Student: The target is bacterial dihydroneopterin aldolase.

Target sequence: MDKIFLRELKVETIIGFWEWERRLKQVVSIDLEIGTDARIAAACDGIAGTLNYEQLAKRLLEFVGESKYQMVETLATAVGRIVVAEFGAPWVKVSVAKPGAIPKAREVGVVIERTAADYA

Starting binder: GEREQEIRDLIEVMREFKALRERVPRGYSEEEFEEKLAMRSQLYKMAQNYDDPEIKRLAREVFQ

Tutor: Every structure and every change in binding here comes from prediction, not measurement.

Student: After E6S and L37F, does the binder attach better than before?

Tutor: No, it is predicted to attach less well, so the start remains the working design. In the binder's first helix, E6 forms a salt bridge with target K25, though it also sits near the like-charged target E12. In the second helix, L37 grazes target P103. Serine gives up the charge and phenylalanine adds bulk, but the variant cannot be placed reliably, and either could be responsible.

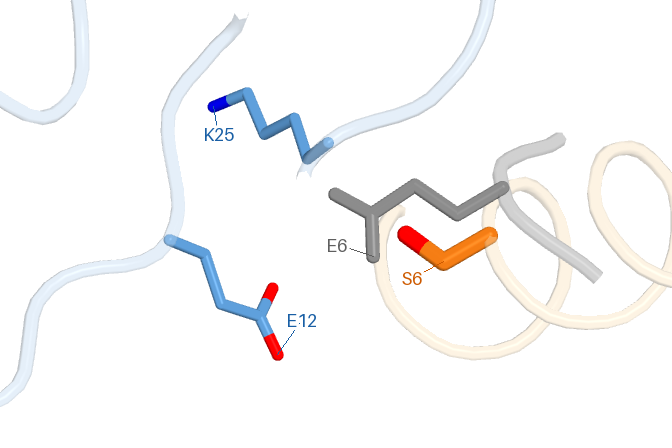
E6S near target E12 and K25, with the old side chain gray, the new one orange and target residues blue. Here and below, any dashes link polar atoms that lie close in one sampled model; a bond that most other predictions lack is treated as absent in the text.

Student: Up, down or flat: how do E2P, E16D and A38M affect binding?

Tutor: Down, by prediction, with an uncertain pose. Binder E2 and E16 form salt bridges with target K25 and R23, while A38 skims the target loop at G100, A101 and P103. Proline removes a charge, aspartate shortens one's reach, and methionine may crowd the loop. These effects cannot be separated.

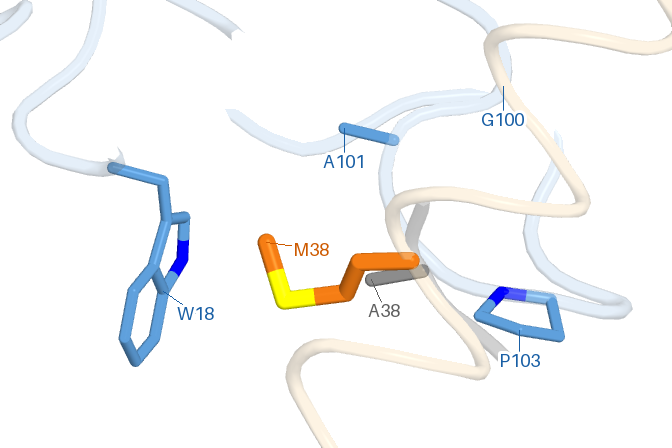
A38M with target W18, G100, A101 and P103.

Student: E12Y: keep or toss?

Tutor: Toss; predicted binding worsens sharply, and no dependable pose emerges. Binder E12, in the first helix, only brushes target R23. An acid may suit that positive neighbour better than a bulky ring, but so light a contact hardly explains so large a drop.

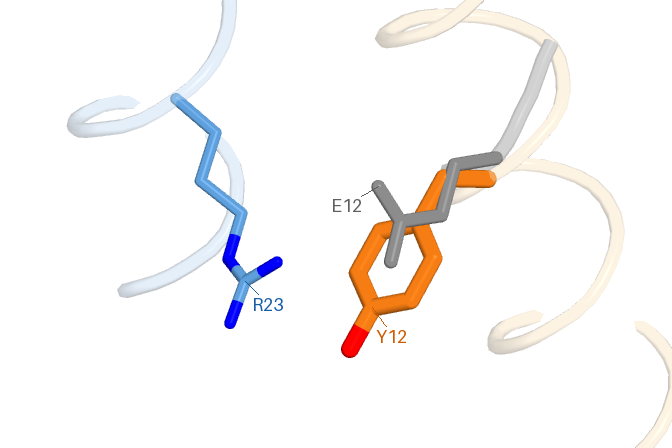
E12Y beside target R23.

Student: Does E31R damage binding?

Tutor: It doesn't; predicted binding is stable, and the working design stands. Either side chain at this second-helix position just grazes target W18, so charge seems to matter little here.

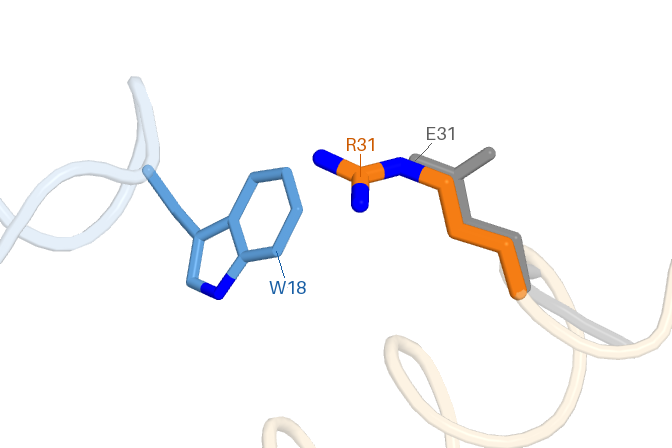
E31R beside target W18.

Student: Does the binder attach better after Q42T?

Tutor: Yes, it is predicted to attach better, and this becomes the working design. In the second helix, Q42 lies against target W20, G100 and A101 and hydrogen bonds to target E21 and Q26. Threonine instead rests against W20 and Q26, and its backbone bonds to that of G100.

Binder E35 gains a hydrogen bond to target W20, and binder K45 bonds to the backbone of target A105 and R106, while binder M46 leaves W20 and Q26. The compact side chain may let the helix settle more favorably.

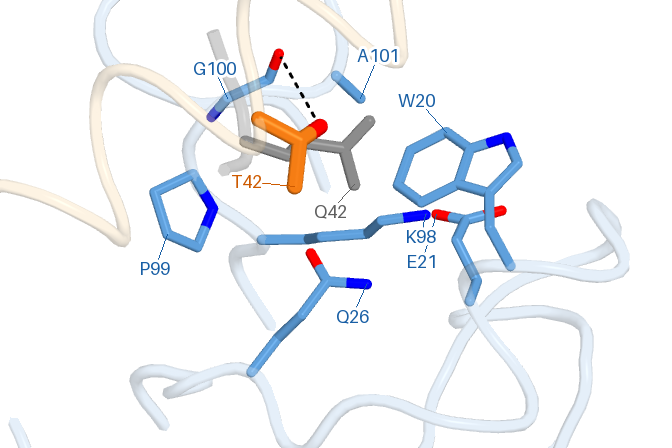
Q42T among target W20, E21, Q26, G100 and A101.

Student: Up, down or flat for D9H with L10F?

Tutor: Far down in the prediction, with no trustworthy pose. In the first helix, D9 brushes target R23 and L24, and L10 makes a hydrophobic contact with L24. The rings may be too bulky for this patch, though neither is tried alone.

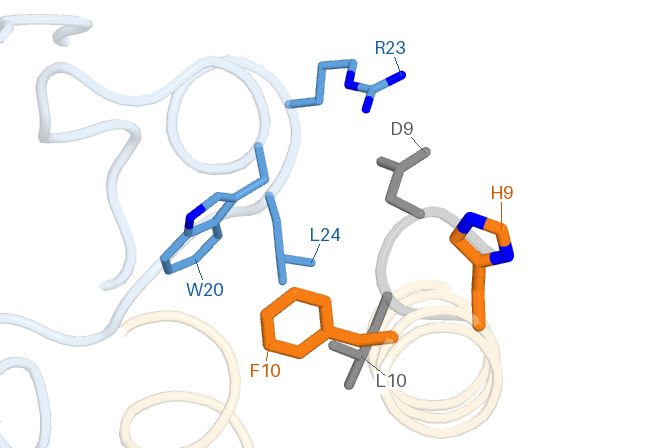
L10F and D9H near target W20, R23 and L24.

Student: Y44K: keep or toss?

Tutor: Either; predicted binding is unaffected, so Y44 stays. Neither residue at this second-helix position holds a steady contact with the target. Binder T42 loses its backbone bond to target G100, which suggests that bond is dispensable.

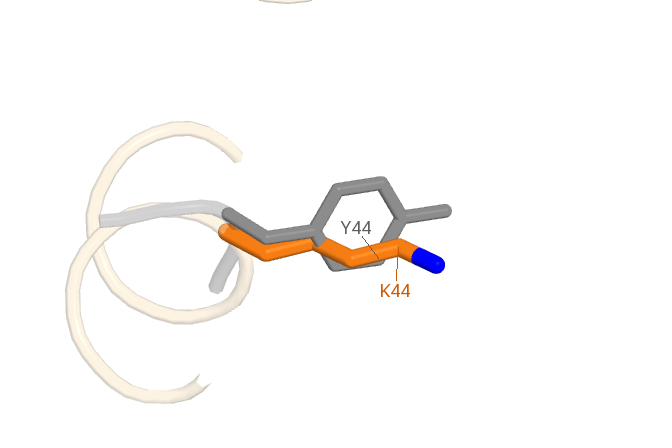
Y44K, with no target residue close enough to draw.

Student: Do E35I and T42Q damage binding?

Tutor: They do; predicted binding suffers badly, and the pose is unreliable. Binder E35 lies against target W18 and W20 and hydrogen bonds to W20, which isoleucine's side chain cannot do. T42Q also undoes the earlier gain beside target W20 and Q26. Both may contribute, and T42 stays.

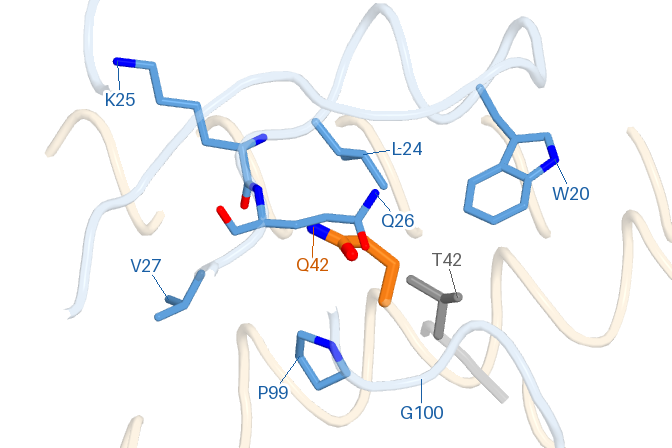
T42Q laid onto the earlier design's pose, near target W20, Q26, P99 and G100.

Student: With E16R, L37Y and K45I, does the binder attach better?

Tutor: No, it is predicted to attach far less well, and its placement is uncertain. Binder E16 sits near target E19 but pairs with target R23, which arginine would be expected to repel. Tyrosine enlarges the binder side chain by target P103, and isoleucine cannot make K45's bonds to the target backbone at A105 and R106. No single cause is isolated.

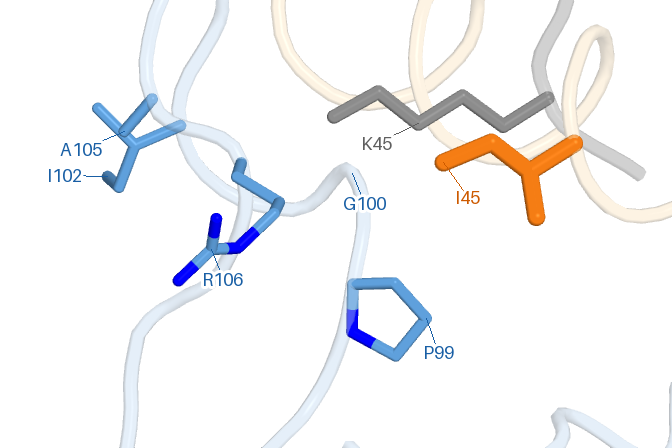
K45I near target P99, G100, A105 and R106.

Student: Up, down or flat for A38G?

Tutor: Steeply down, as modelled. Binder A38 lightly touches target W18, W20, G100 and A101. Glycine loses the touch on W18, and binder E35 loses its hydrogen bond to W20. The methyl group may fill a small gap, and alanine probably steadies the helix better than flexible glycine.

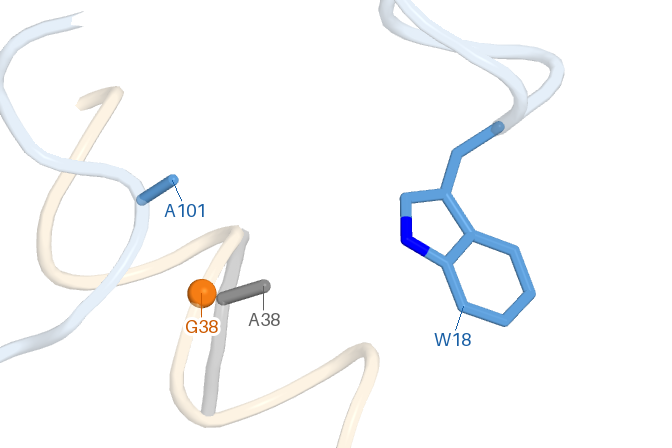
A38G with target W18 and A101.

Student: K45Q: keep or toss?

Tutor: Toss; predicted binding worsens. Glutamine still rests against target G100 but lacks lysine's hydrogen bonds to the backbone of target A105 and R106. That is the visible difference, though it does not establish that those bonds are needed.

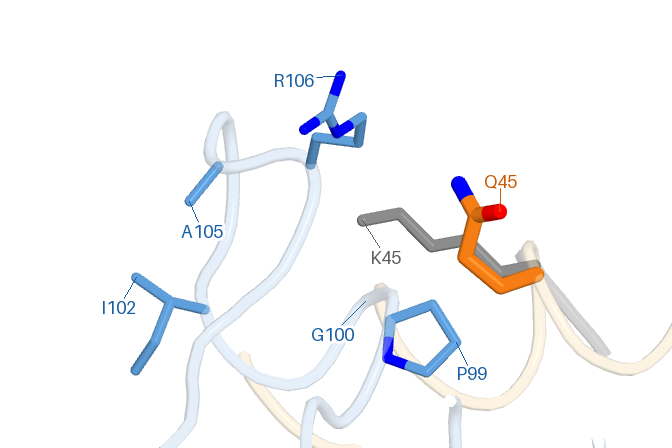
K45Q near target P99, G100, A105 and R106.

Student: Do E6S, F33L and K45E damage binding?

Tutor: They don't; predicted binding holds, and the working design is unchanged. Binder E45 keeps the contact with target G100 and loses the same bonds as glutamine, while binder E2 loses its salt bridge to target K25. Binder position 33 has no steady contact either way. Serine removes a negative charge near target E12, which might offset the losses, or K45's bonds may matter little.

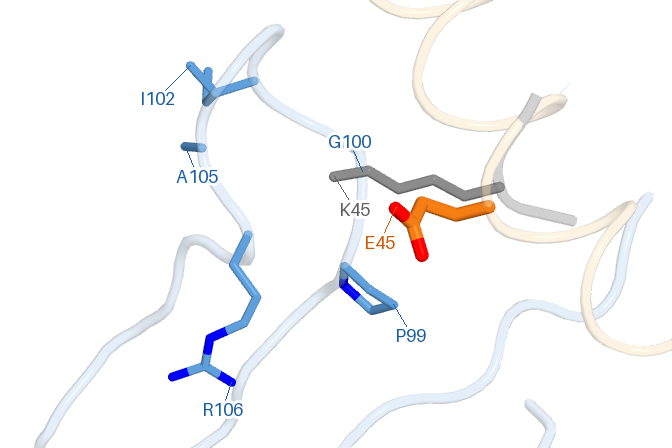
K45E near target P99, G100, A105 and R106.

Student: Does the binder attach better after D9N, R40H and M46L?

Tutor: Yes, attachment is predicted to improve, and all three enter the working design. Where binder D9 only grazes target R23 and L24, asparagine hydrogen bonds to R23's backbone, plausibly because its amide can donate a hydrogen. In the second helix, L46 keeps methionine's contact with target L24, and position 40 still has no steady partner. Binder E6 also settles against target K25. The credit belongs to the set.

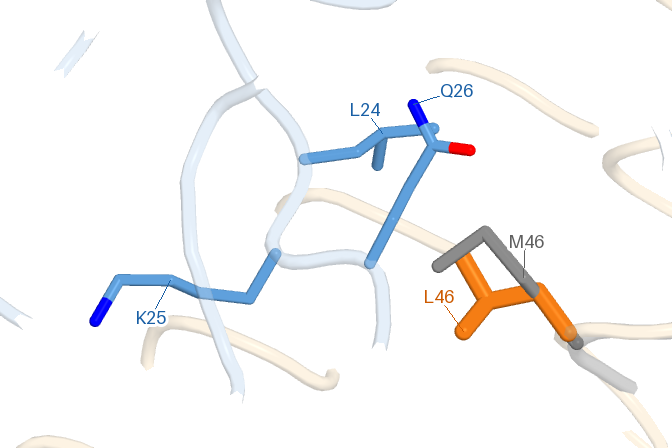
M46L with target L24, K25 and Q26.

Student: Up, down or flat for T42L with L46F?

Tutor: Far down, by prediction. Binder L42 touches target W20, E21, P99 and A101 but loses threonine's hydrogen bonds to the G100 backbone. Binder F46 reaches target Q26 as well as L24. Binder S41 gains contact with target A101, while binder E6 slips off target K25. The larger side chains may wedge the helix out of position despite touching more.

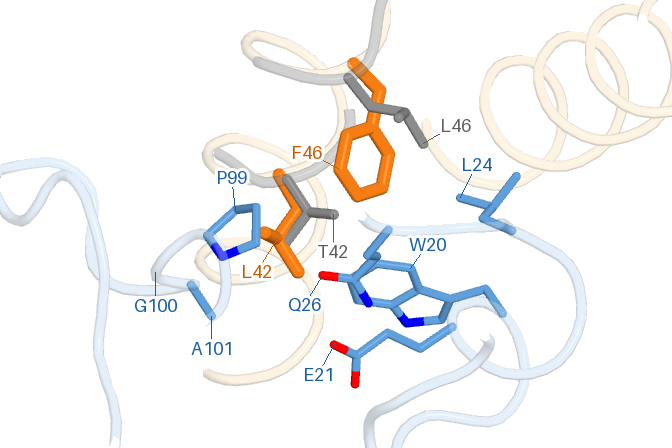
T42L and L46F among target W20, E21, L24, Q26, P99 and A101.

Student: L46V: keep or toss?

Tutor: Keep; predicted binding improves, making this the working design. Valine trades leucine's contact with target L24 for one with target Q26, and binder V13 now rests against target R23. A shorter hydrophobic side chain may let both helices fit more snugly.

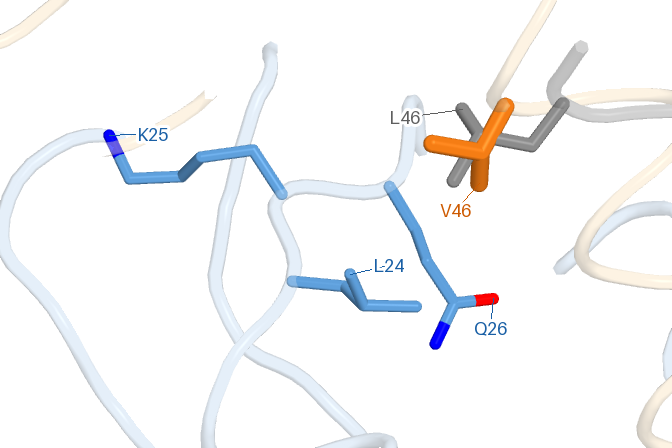
L46V with target L24, K25 and Q26.

Student: Do F17Y and K45L damage binding?

Tutor: They don't; predicted binding improves, and both join the working design. By now binder K45 only skims target P99 and G100, whereas leucine sits against P99, a suitably nonpolar partner. Binder E31 and E35 gain packing with target W18 and W20 respectively, while binder S41 leaves target P103. Position 17, in the first helix, has no steady contact, so leucine is the likelier cause, though it is not isolated.

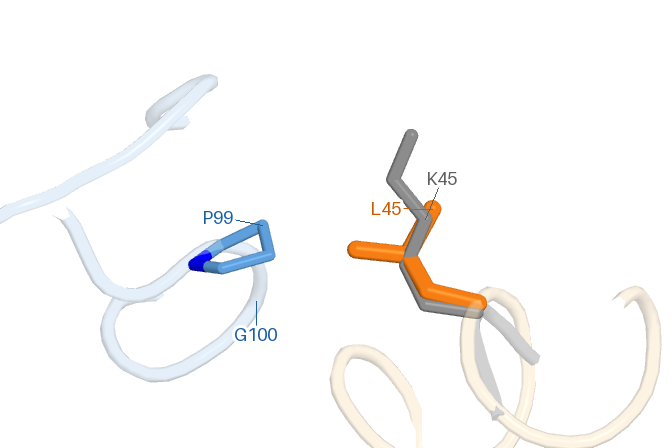
K45L beside target P99 and G100.

Student: After L45Y, does the binder attach better?

Tutor: No, about as before in the prediction, so L45 stays. Tyrosine covers target G100 as well as P99, and binder A38 comes against target W18. The extra contact brings no evident gain.

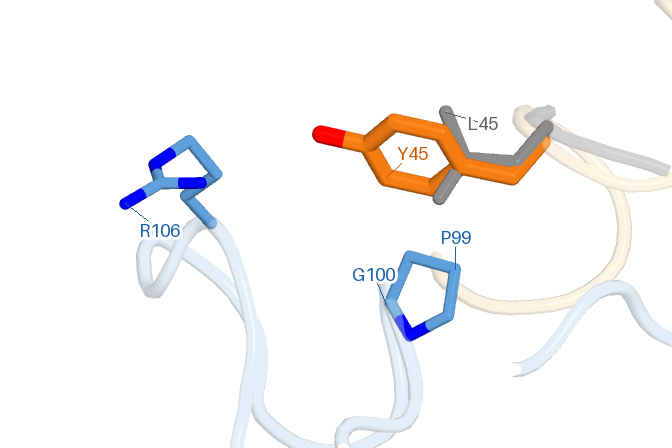
L45Y near target P99, G100 and R106.

Student: Which design is best overall?

Tutor: The one carrying D9N, F17Y, R40H, Q42T, K45L and M46V relative to the start. Its predicted binding is far better, and its modelled interface is confident.

Final binder: GEREQEIRNLIEVMREYKALRERVPRGYSEEEFEEKLAMHSTLYLVAQNYDDPEIKRLAREVFQ

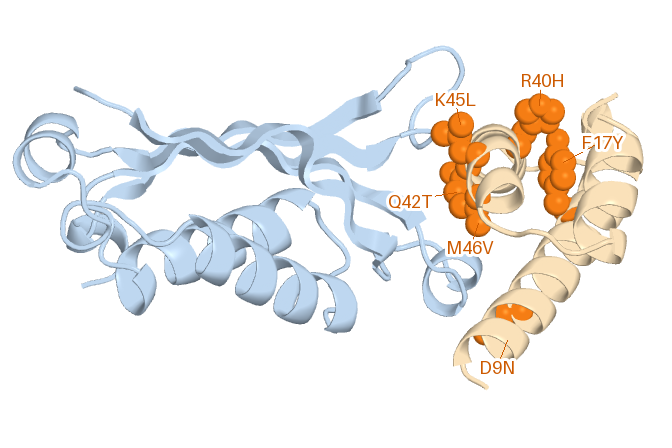
The final complex, with the target pale blue, the binder pale orange and side chains that differ from the start as orange spheres.

Student: What does this target want from a binder?

Tutor: The predictions favor compact side chains on the second helix: alanine at 38 against target W20, threonine at 42 against W20 and Q26, and valine at 46 against Q26. Binder E35 and M39 also meet W20, with E35 supplying a hydrogen bond, and binder S41 bonds to the backbone of target G100. At 45, leucine or tyrosine suits target P99.

On the first helix, they favor hydrophobic L10 and V13 against target L24, and asparagine at 9 for the backbone of target R23. Complementary charges surround these: binder E12 and E16 pair with target R23, binder E2 and E6 with target K25, and binder R3 with target E12.

They argue against glycine at 38, tyrosine at 12 and glutamine at 45. Rings at 9 and 10, larger residues at 42 and 46, and losing the glutamate at 16 or 35 also look unfavorable, although that evidence comes from combined replacements.